Sequential redesign of a nanobody against the C-terminal region of a DUF2267 domain

The target was a DUF2267 domain-containing protein from Actinomycetota, and the site studied lay near its C-terminus. It posed a mixed chemical problem. A helix offered small and greasy side chains, chiefly valine, alanine and leucine, interspersed with acidic residues that carry negative charge. Beyond it ran a proline-rich loop, which has little charge to grip but exposes backbone groups able to accept or donate hydrogen bonds. A binder therefore had to cover nonpolar surface while also satisfying charge and polar backbone. The binder was a nanobody, a single antibody domain that contacts its target mainly through three loops, CDR1, CDR2 and CDR3. The structures and the outcomes were all computed, and no experiment stands behind them.

Target sequence: MRYQELLDEVRRAGVPEPVEVTVSAVLTALGEELPSGTAGYLAPNLPTEVGSRVRRRRPSDDEGAHMDRSRFLYRVAQRGGCEPDEAGERVRTVLTAVAHGVPDAVMVDVAVAVPEDLLDLIPAPPGRI

Starting nanobody sequence: EVQLVESGGGLVQAGGSLRLSCAASGSISSIRLSRWYRQAPGKQRELVASITSSGRTNYVDSVKGRFTISRDNAENTLYLQMNSLKPEDTAVYYCWDLYRGSGPRDYWGQGTQVTVSS

Backbone model:
């Protein structure tokens, strides 16, 4: 997918400028929650400008399944320059735009790999029915 | 290989109730997430409700307080209890399951029609 198309979709969904900061914040935080294999599968399907953001190594996990949704959203908010109560919508918006531009199997792998607390933030793959 | 089959749709008067079921069969692994979607004529498919393997639920605002998603993991069956139905709820309803494991992990049902008359 092309970087400008990703940014334009996020901008059209109402995310304030600079949308680049929001996109980077979401993808960096997501990458920290993905196993390295899943991040390595996702990153090549993203624009070159942001592909390295999802390859970041996860911080140490305490049982993955207990990843605090509030801590994830706080990281997005801090990096993205928004309030924590706005971060959830920004995550959904960015990942919906990503889902439109990557193969469906990639988004399925992401949904399987993320901590359960984050599952409602991951869009269904488009084009499946 | 998993097959999902919806049932329980039909014609109902406004204010009535329906319970949709989605039965999974085949080589079933452990469930991670289940969802109900709907698609009204001339509209895009929309998310209605979701439930995680731990039982966490989410709903679209237009159905909150009227619809309840649940899952019987022993029977591999997903449910949607729809109360206080409105003509705007008229759509084809689809279930979607996400499983843990290798190979194909997400599956769609074929859909069941819900029609709410005024």
């Amino acid at each position: 997918m092309r970087y400008q198309e990703l940014l334009d979709e996020v901008r059209r969904a109402g995310v304030p400028e600079p949308v680049e900061v929001t996109v980077s914040a979401v993808l960096t935080a997501l990458g920290e929650e993905l196993p390295s294999g899943t991040a390595g599968y996702l990153a090549p399907n993203l624009p070159t400008e942001v592909g390295s953001r999802v390859r970041r190594r996860r911080p140490s996990d305490d049982e993955g399944a207990h990843m605090d949704r509030s801590r994830f959203l706080y990281r997005v908010a801090q990096r993205g320059g928004c309030e924590p109560d706005e971060a959830g919508e920004r995550v959904r918006t960015v990942l919906t735009a990503v889902a439109h531009g990557v193969p469906d199997a990639v988004m399925v792998d992401v949904a399987v790999a993320v901590p359960e607390d984050l599952l409602d933030l991951i869009p269904a793959p488009p084009g499946r029915i | 290989e998993v097959q999902l089959v919806e049932s329980g749709g039909g014609l109902v008067q406004a204010g009535g109730s329906l319970r949709l079921s989605c039965a999974a069969s085949g080589s079933i692994s452990s469930i991670r997430l289940s969802r109900w979607y709907r698609q009204a004529p001339g509209k895009q498919r929309e998310l209605v409700a979701s439930i995680t393997s731990s039982g966490r639920t989410n709903y679209v605002d237009s159905v909150k307080g009227r619809f309840t998603i649940s899952r019987d993991n022993a029977e591999n069956t997903l449910y949607l209890q729809m109360n206080s139905l409105k003509p705007e709820d008229t759509a084809v309803y689809y279930c979607w399951d996400l499983y843990r494991g290798s190979g194909p992990r997400d599956y769609w049902g074929q859909g069941t029609q819900v029609t709410v008359s005024s």

Residues are numbered sequentially along each chain, not by an antibody scheme. In the starting model, the nanobody's R32 and L33 (CDR1) lay against the target's L119, its CDR2 serines faced E116, and its CDR3 residues W96 and L98 covered P125 and the A111/V112 surface. Each round tested one or more replacements on the current lead, which changed only when a variant was predicted to be better.

The first round made the replacement S53A in CDR2. It was predicted to be harmless, and the starting design remained the current lead. S53 had hydrogen-bonded to the target's E116 through both its side chain and its backbone, whereas A53 made only slight contact there. Alanine has no hydroxyl group to offer, so the side-chain bond was probably dispensable, perhaps because neighbouring residues also engaged E116.

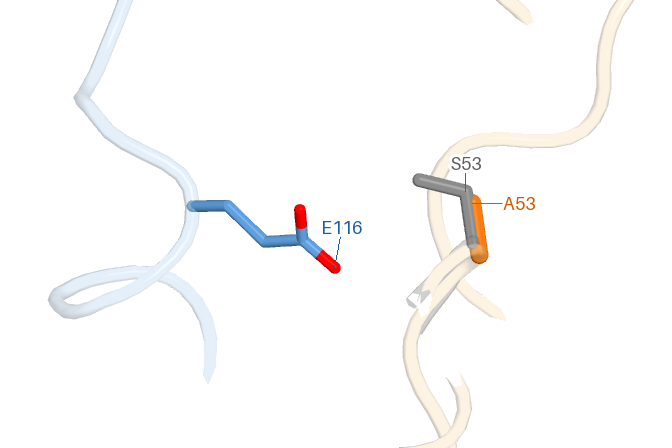
S53A in CDR2, with the old side chain in gray, the new one in orange and the target's E116 in blue. The close-ups each come from a single predicted structure, whose polar contacts are dashed; the text goes by what most predictions agree on, which may be fewer bonds.

The second round combined R32Y in CDR1 with S54G in CDR2. The pair was predicted to be severely harmful, and the current lead was unchanged. R32 had hydrogen-bonded through its side chain to the backbone of the target's A111, V112 and V114 and had lain against V112 and L119; S54 had bonded to E116. For the variant, the modelling settled on no reliable placement. Losing arginine's charge and reach may have mattered, but the two replacements were not separated, so neither can be blamed alone.

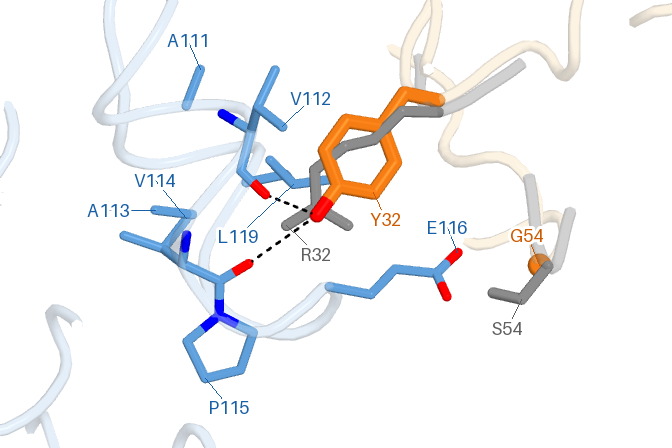
R32Y and S54G, drawn with target residues from A111 to L119, including V112, V114 and E116.

The third round replaced a CDR3 glycine, G103I. It was predicted to be greatly helpful, and G103I was carried forward in the new current lead. Neither G103 nor I103 held a steady contact with the target, so the contacts do not directly explain the gain. Nearby, P104 came to rest on the target's V112, D106 on P125 and W108 on A124, while a few contacts elsewhere disappeared, including the backbone bond from S53 to E116. One possible inference is that the bulkier side chain acted indirectly, by favouring a different arrangement of the loop.

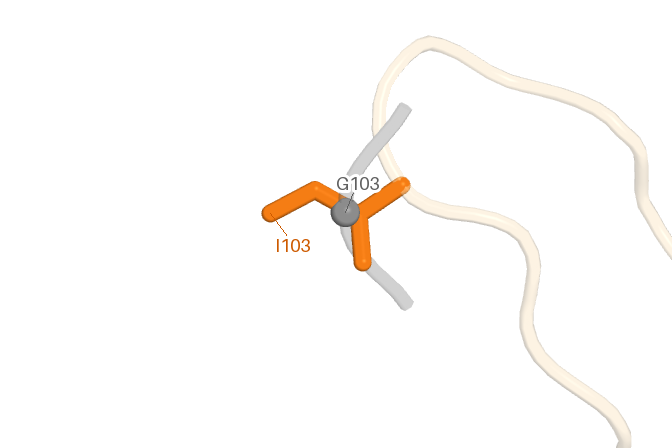
G103I in CDR3, where no target residue is close enough to be drawn.

The fourth round tested R56Y in CDR2. It was predicted to be severely harmful, and the current lead stayed as it was. R56 had formed a salt bridge with the target's D117; Y56 kept no steady contact with the target. Tyrosine is aromatic but uncharged, so the likely cost was the loss of a positive partner for that aspartate. A new side-chain bond from R32 to the backbone of V112 did not make up for it.

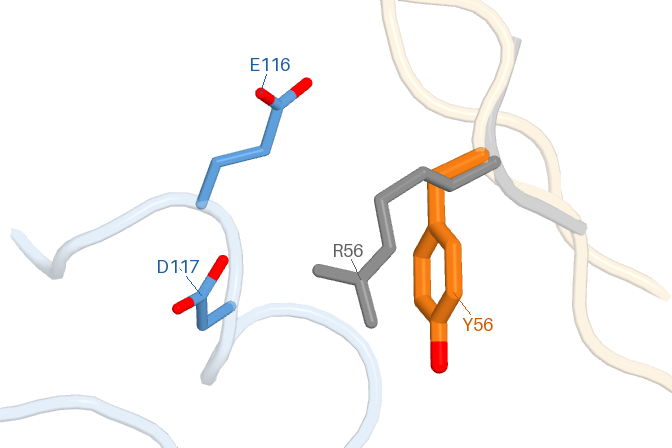
R56Y in CDR2, with the target's E116 and D117.

The fifth round paired R35W in CDR1 with N58E in CDR2. Together they were predicted to be severely harmful, and neither was kept. R35 had hydrogen-bonded through its side chain to the backbone of the target's L119 and I122, while N58 had only grazed D120. The variant gave no dependable model of the complex. Placing a glutamate near an aspartate may have introduced repulsion, and tryptophan is far bulkier in shape than arginine, but the round cannot apportion the damage.

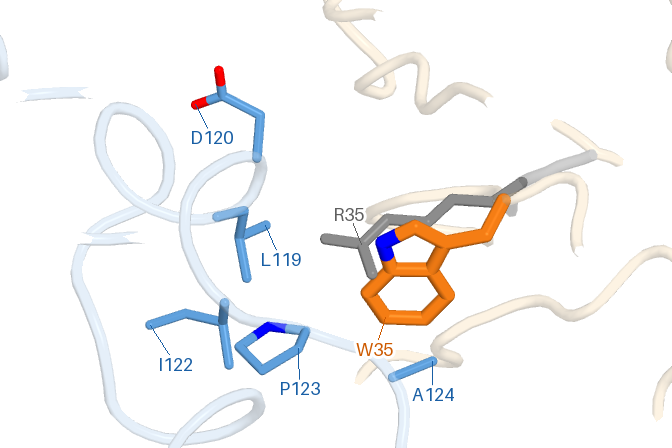
R35W in CDR1, with the target's L119, D120, I122, P123 and A124.

The sixth round joined L33I in CDR1 to R100K in CDR3. The pair was predicted to be plainly helpful, and both replacements entered the current lead. I33 kept the contact that L33 had made with the target's L119, one nonpolar side chain exchanged for another. K100 now lay against V112, which R100 had scarcely reached. That added contact may have contributed, but the two changes were never tested apart.

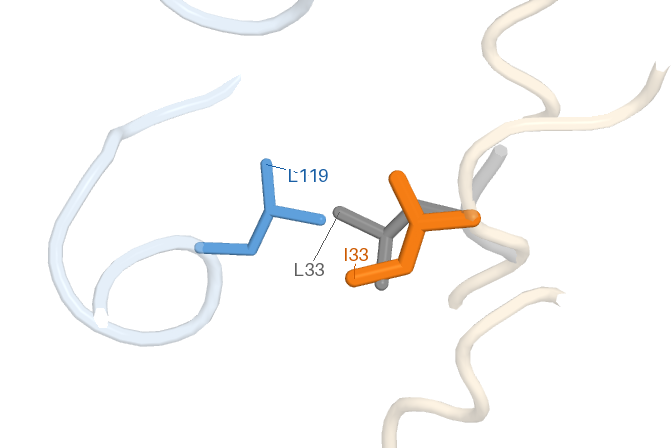
L33I in CDR1, with the target's L119.

The seventh round returned to R56Y, now on the improved lead. It was again predicted to be harmful, though less drastically than before, and R56 was retained. The contact change was the same: the salt bridge between R56 and the target's D117 vanished, and Y56 found no steady contact to replace it. The repeated result fits the inference that positive charge was useful here.

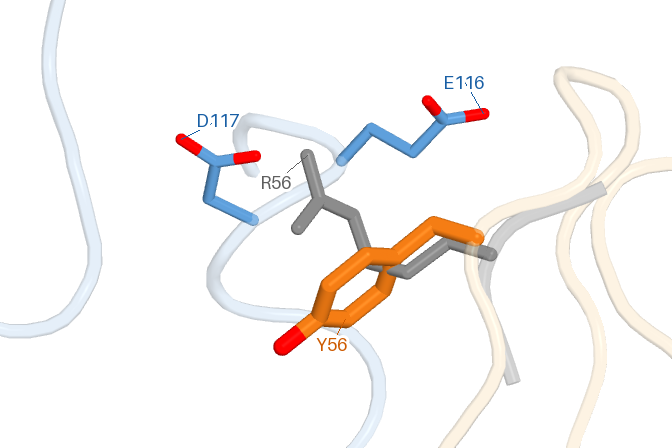
R56Y on the updated lead, with the target's E116 and D117.

The eighth round replaced the CDR1 arginine at position 35 with alanine, R35A. It was predicted to be plainly helpful, and A35 was carried into the new current lead. R35 had bonded to the backbone of L119 and I122; A35 touched nothing steadily, and the whole nanobody shifted on the target. R32 gained a salt bridge with E116, and the framework residue Y37 moved from A124 to P126 and bonded to the backbone of P125. T52 gave up its contacts with E116. Removing a large, charged side chain probably made room for this new placement, although the shift makes the cause hard to pin down.

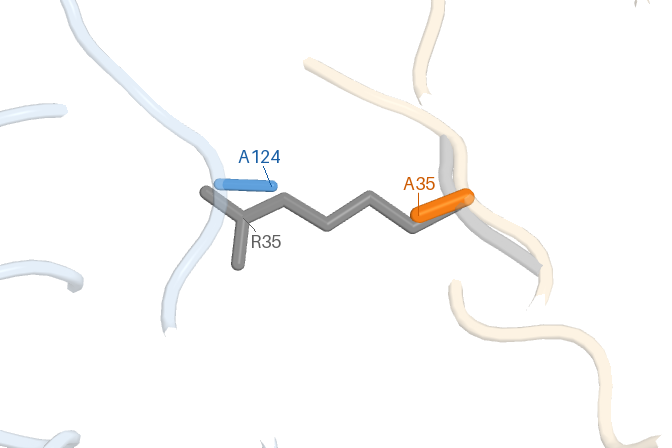
R35A, with the old binder laid onto the new pose and the target's A124 shown.

The ninth round combined T52K in CDR2 with R105K in CDR3. The combination was predicted to be severely harmful, and the current lead stood. T52 had hydrogen-bonded to the target's D120 and R105 had rested on V112, but the variant's position could not be modelled with confidence. Lysine is much larger than threonine, so crowding at position 52 is possible; the pair alone cannot show which replacement did the harm.

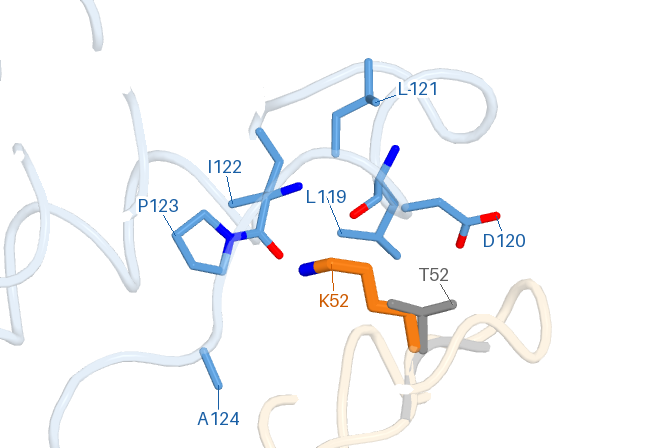
T52K, laid onto the earlier design's pose, with target residues L119 to A124.

The tenth round changed two neighbours in CDR3, L98I and Y99R. They were predicted to be harmless together, and the current lead was not altered. L98 had covered the target's A111 and V112; I98 covered V108 and V112 instead. Position 99 made only marginal contact with V112 before and after. The likely reason for the even result is that isoleucine preserved the nonpolar character of leucine.

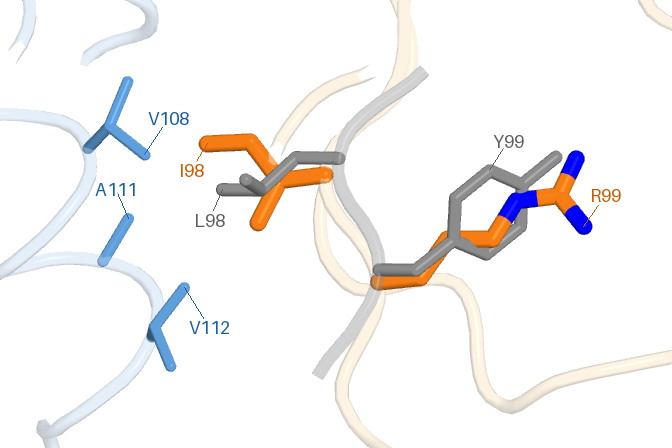
L98I and Y99R in CDR3, with the target's V108, A111 and V112.

The eleventh round made W96V in CDR3. It was predicted to be severely harmful, and W96 was kept. The tryptophan had lain against the target's P125, while the valine variant yielded no trustworthy pose. Valine is nonpolar too, but much smaller and not aromatic, so it probably could not cover the proline as tryptophan did.

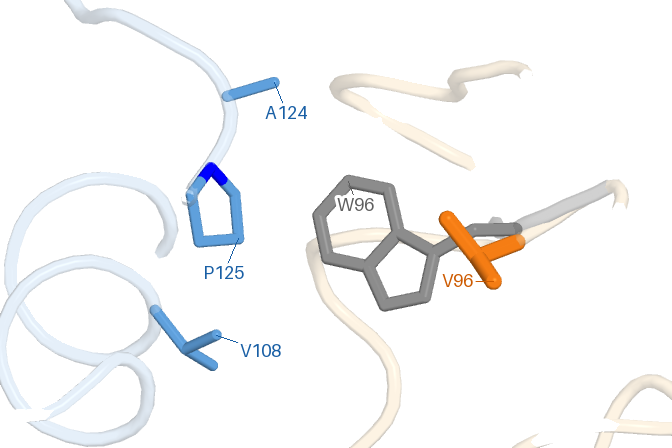
W96V, laid onto the earlier design's pose, with the target's V108, A124 and P125.

The twelfth round tested I33Y in CDR1. It was predicted to be harmless, and I33 remained in the lead. I33 had touched only the target's L119; Y33 also reached P123 and A124 and hydrogen-bonded through its side chain to the backbone of I122 and A124. The contacts do not explain why these additions brought no predicted gain.

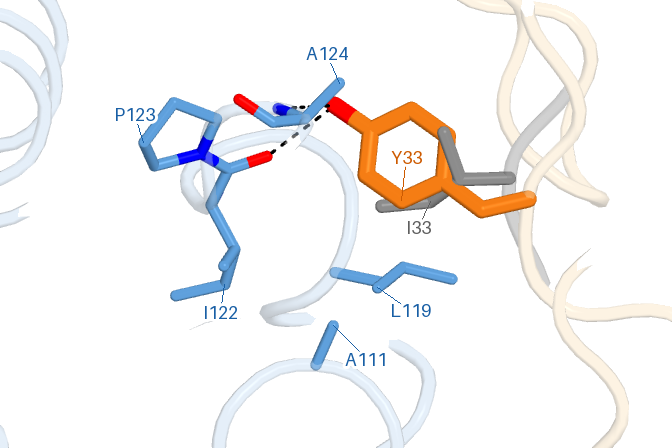
I33Y in CDR1, with the target's A111, L119, I122, P123 and A124.

The thirteenth round revisited CDR3 position 96 with W96Y. It was predicted to be harmful, though less so than valine there, and the lead was unchanged. Y96 still lay against P125, and I33 picked up a contact with A124. Tyrosine is aromatic but smaller than tryptophan, so reduced coverage of the proline is a plausible reason.

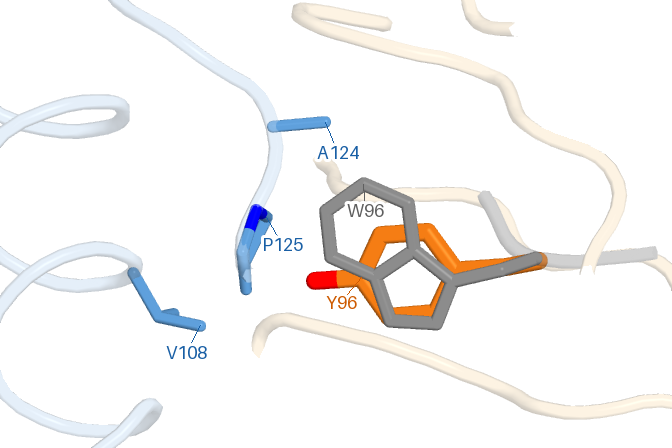
W96Y in CDR3, with the target's V108, A124 and P125.

The fourteenth round reversed a charge in CDR3 with R105E. It was predicted to be harmless, and R105 stayed in place. Both R105 and E105 rested on the target's V112, and a backbone-to-backbone hydrogen bond appeared between the binder's L47 and the target's P126. Since the contact at V112 survived the change of sign, positive charge was probably not essential at this position.

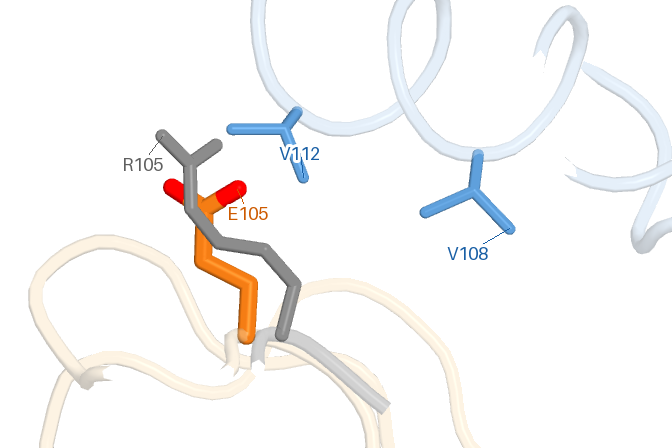
R105E in CDR3, with the target's V108 and V112.

The fifteenth round placed another aromatic residue in CDR1, I33F. It was predicted to be harmless, and the current lead was retained. F33 kept I33's contact with L119 and added I122, P123 and A124, while D106 gained one with V108. As with tyrosine, wider contact brought no predicted improvement, and the contacts do not say why.

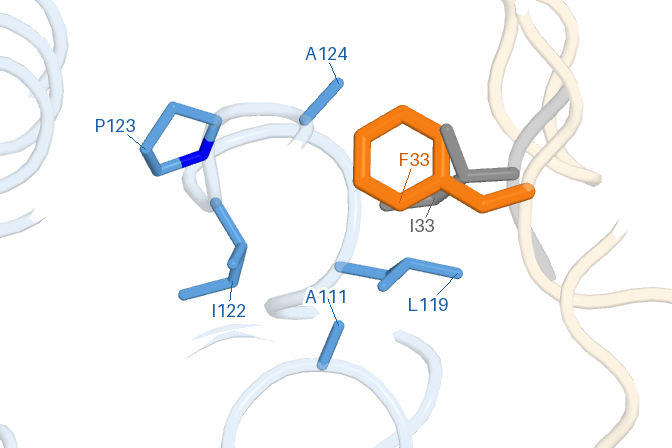
I33F in CDR1, with the target's A111, L119, I122, P123 and A124.

The best design overall was therefore the lead from the eighth round, which carried G103I, L33I, R100K and R35A. It was predicted to be far better than the starting nanobody, with a confidently modelled interface.

Final nanobody sequence: EVQLVESGGGLVQAGGSLRLSCAASGSISSIRISAWYRQAPGKQRELVASITSSGRTNYVDSVKGRFTISRDNAENTLYLQMNSLKPEDTAVYYCWDLYKGSIPRDYWGQGTQVTVSS

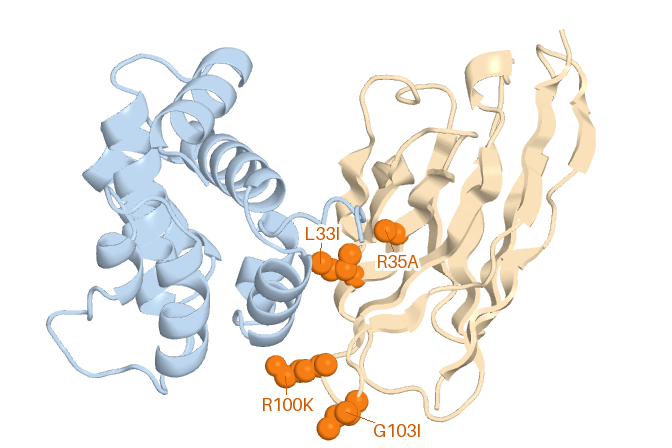
The whole final complex, with the target in pale blue, the binder in pale orange and the side chains that differ from the start as orange spheres.

Taken together, the predictions favor a binder that pairs nonpolar coverage with well-placed polar groups. At position 96 they favor a large aromatic side chain against the target's P125, with tryptophan ahead of tyrosine and valine poorest. At position 98 a branched nonpolar residue suits the A111/V112 surface, and at 33 isoleucine, tyrosine and phenylalanine were interchangeable over L119, so extra contacts there should not be assumed to help. Position 32 appears to want arginine, which in the final model bonded to the backbone of A111, V112 and V114 and paired with E116, but its only replacement was tested alongside S54G. Arginine also looks preferable to tyrosine at 56, although this was tested only before the nanobody shifted; in the final model R56 lay near D120 and also near the like-charged R92. In CDR2, T52 and S54 bonded to D120 and S53 to E116. These small polar residues fit the acidic surface, yet S53 was replaceable by alanine in the starting design, and the warning against lysine at 52 comes from a paired change. Position 105 tolerated either charge. Alanine is favored at 35, and isoleucine at 103 despite its lack of direct contact. What the predictions advise against is shrinking the aromatic residue at 96, removing the positive charge at 56 and, more tentatively, placing bulk at 35 or negative charge at 58 near D120.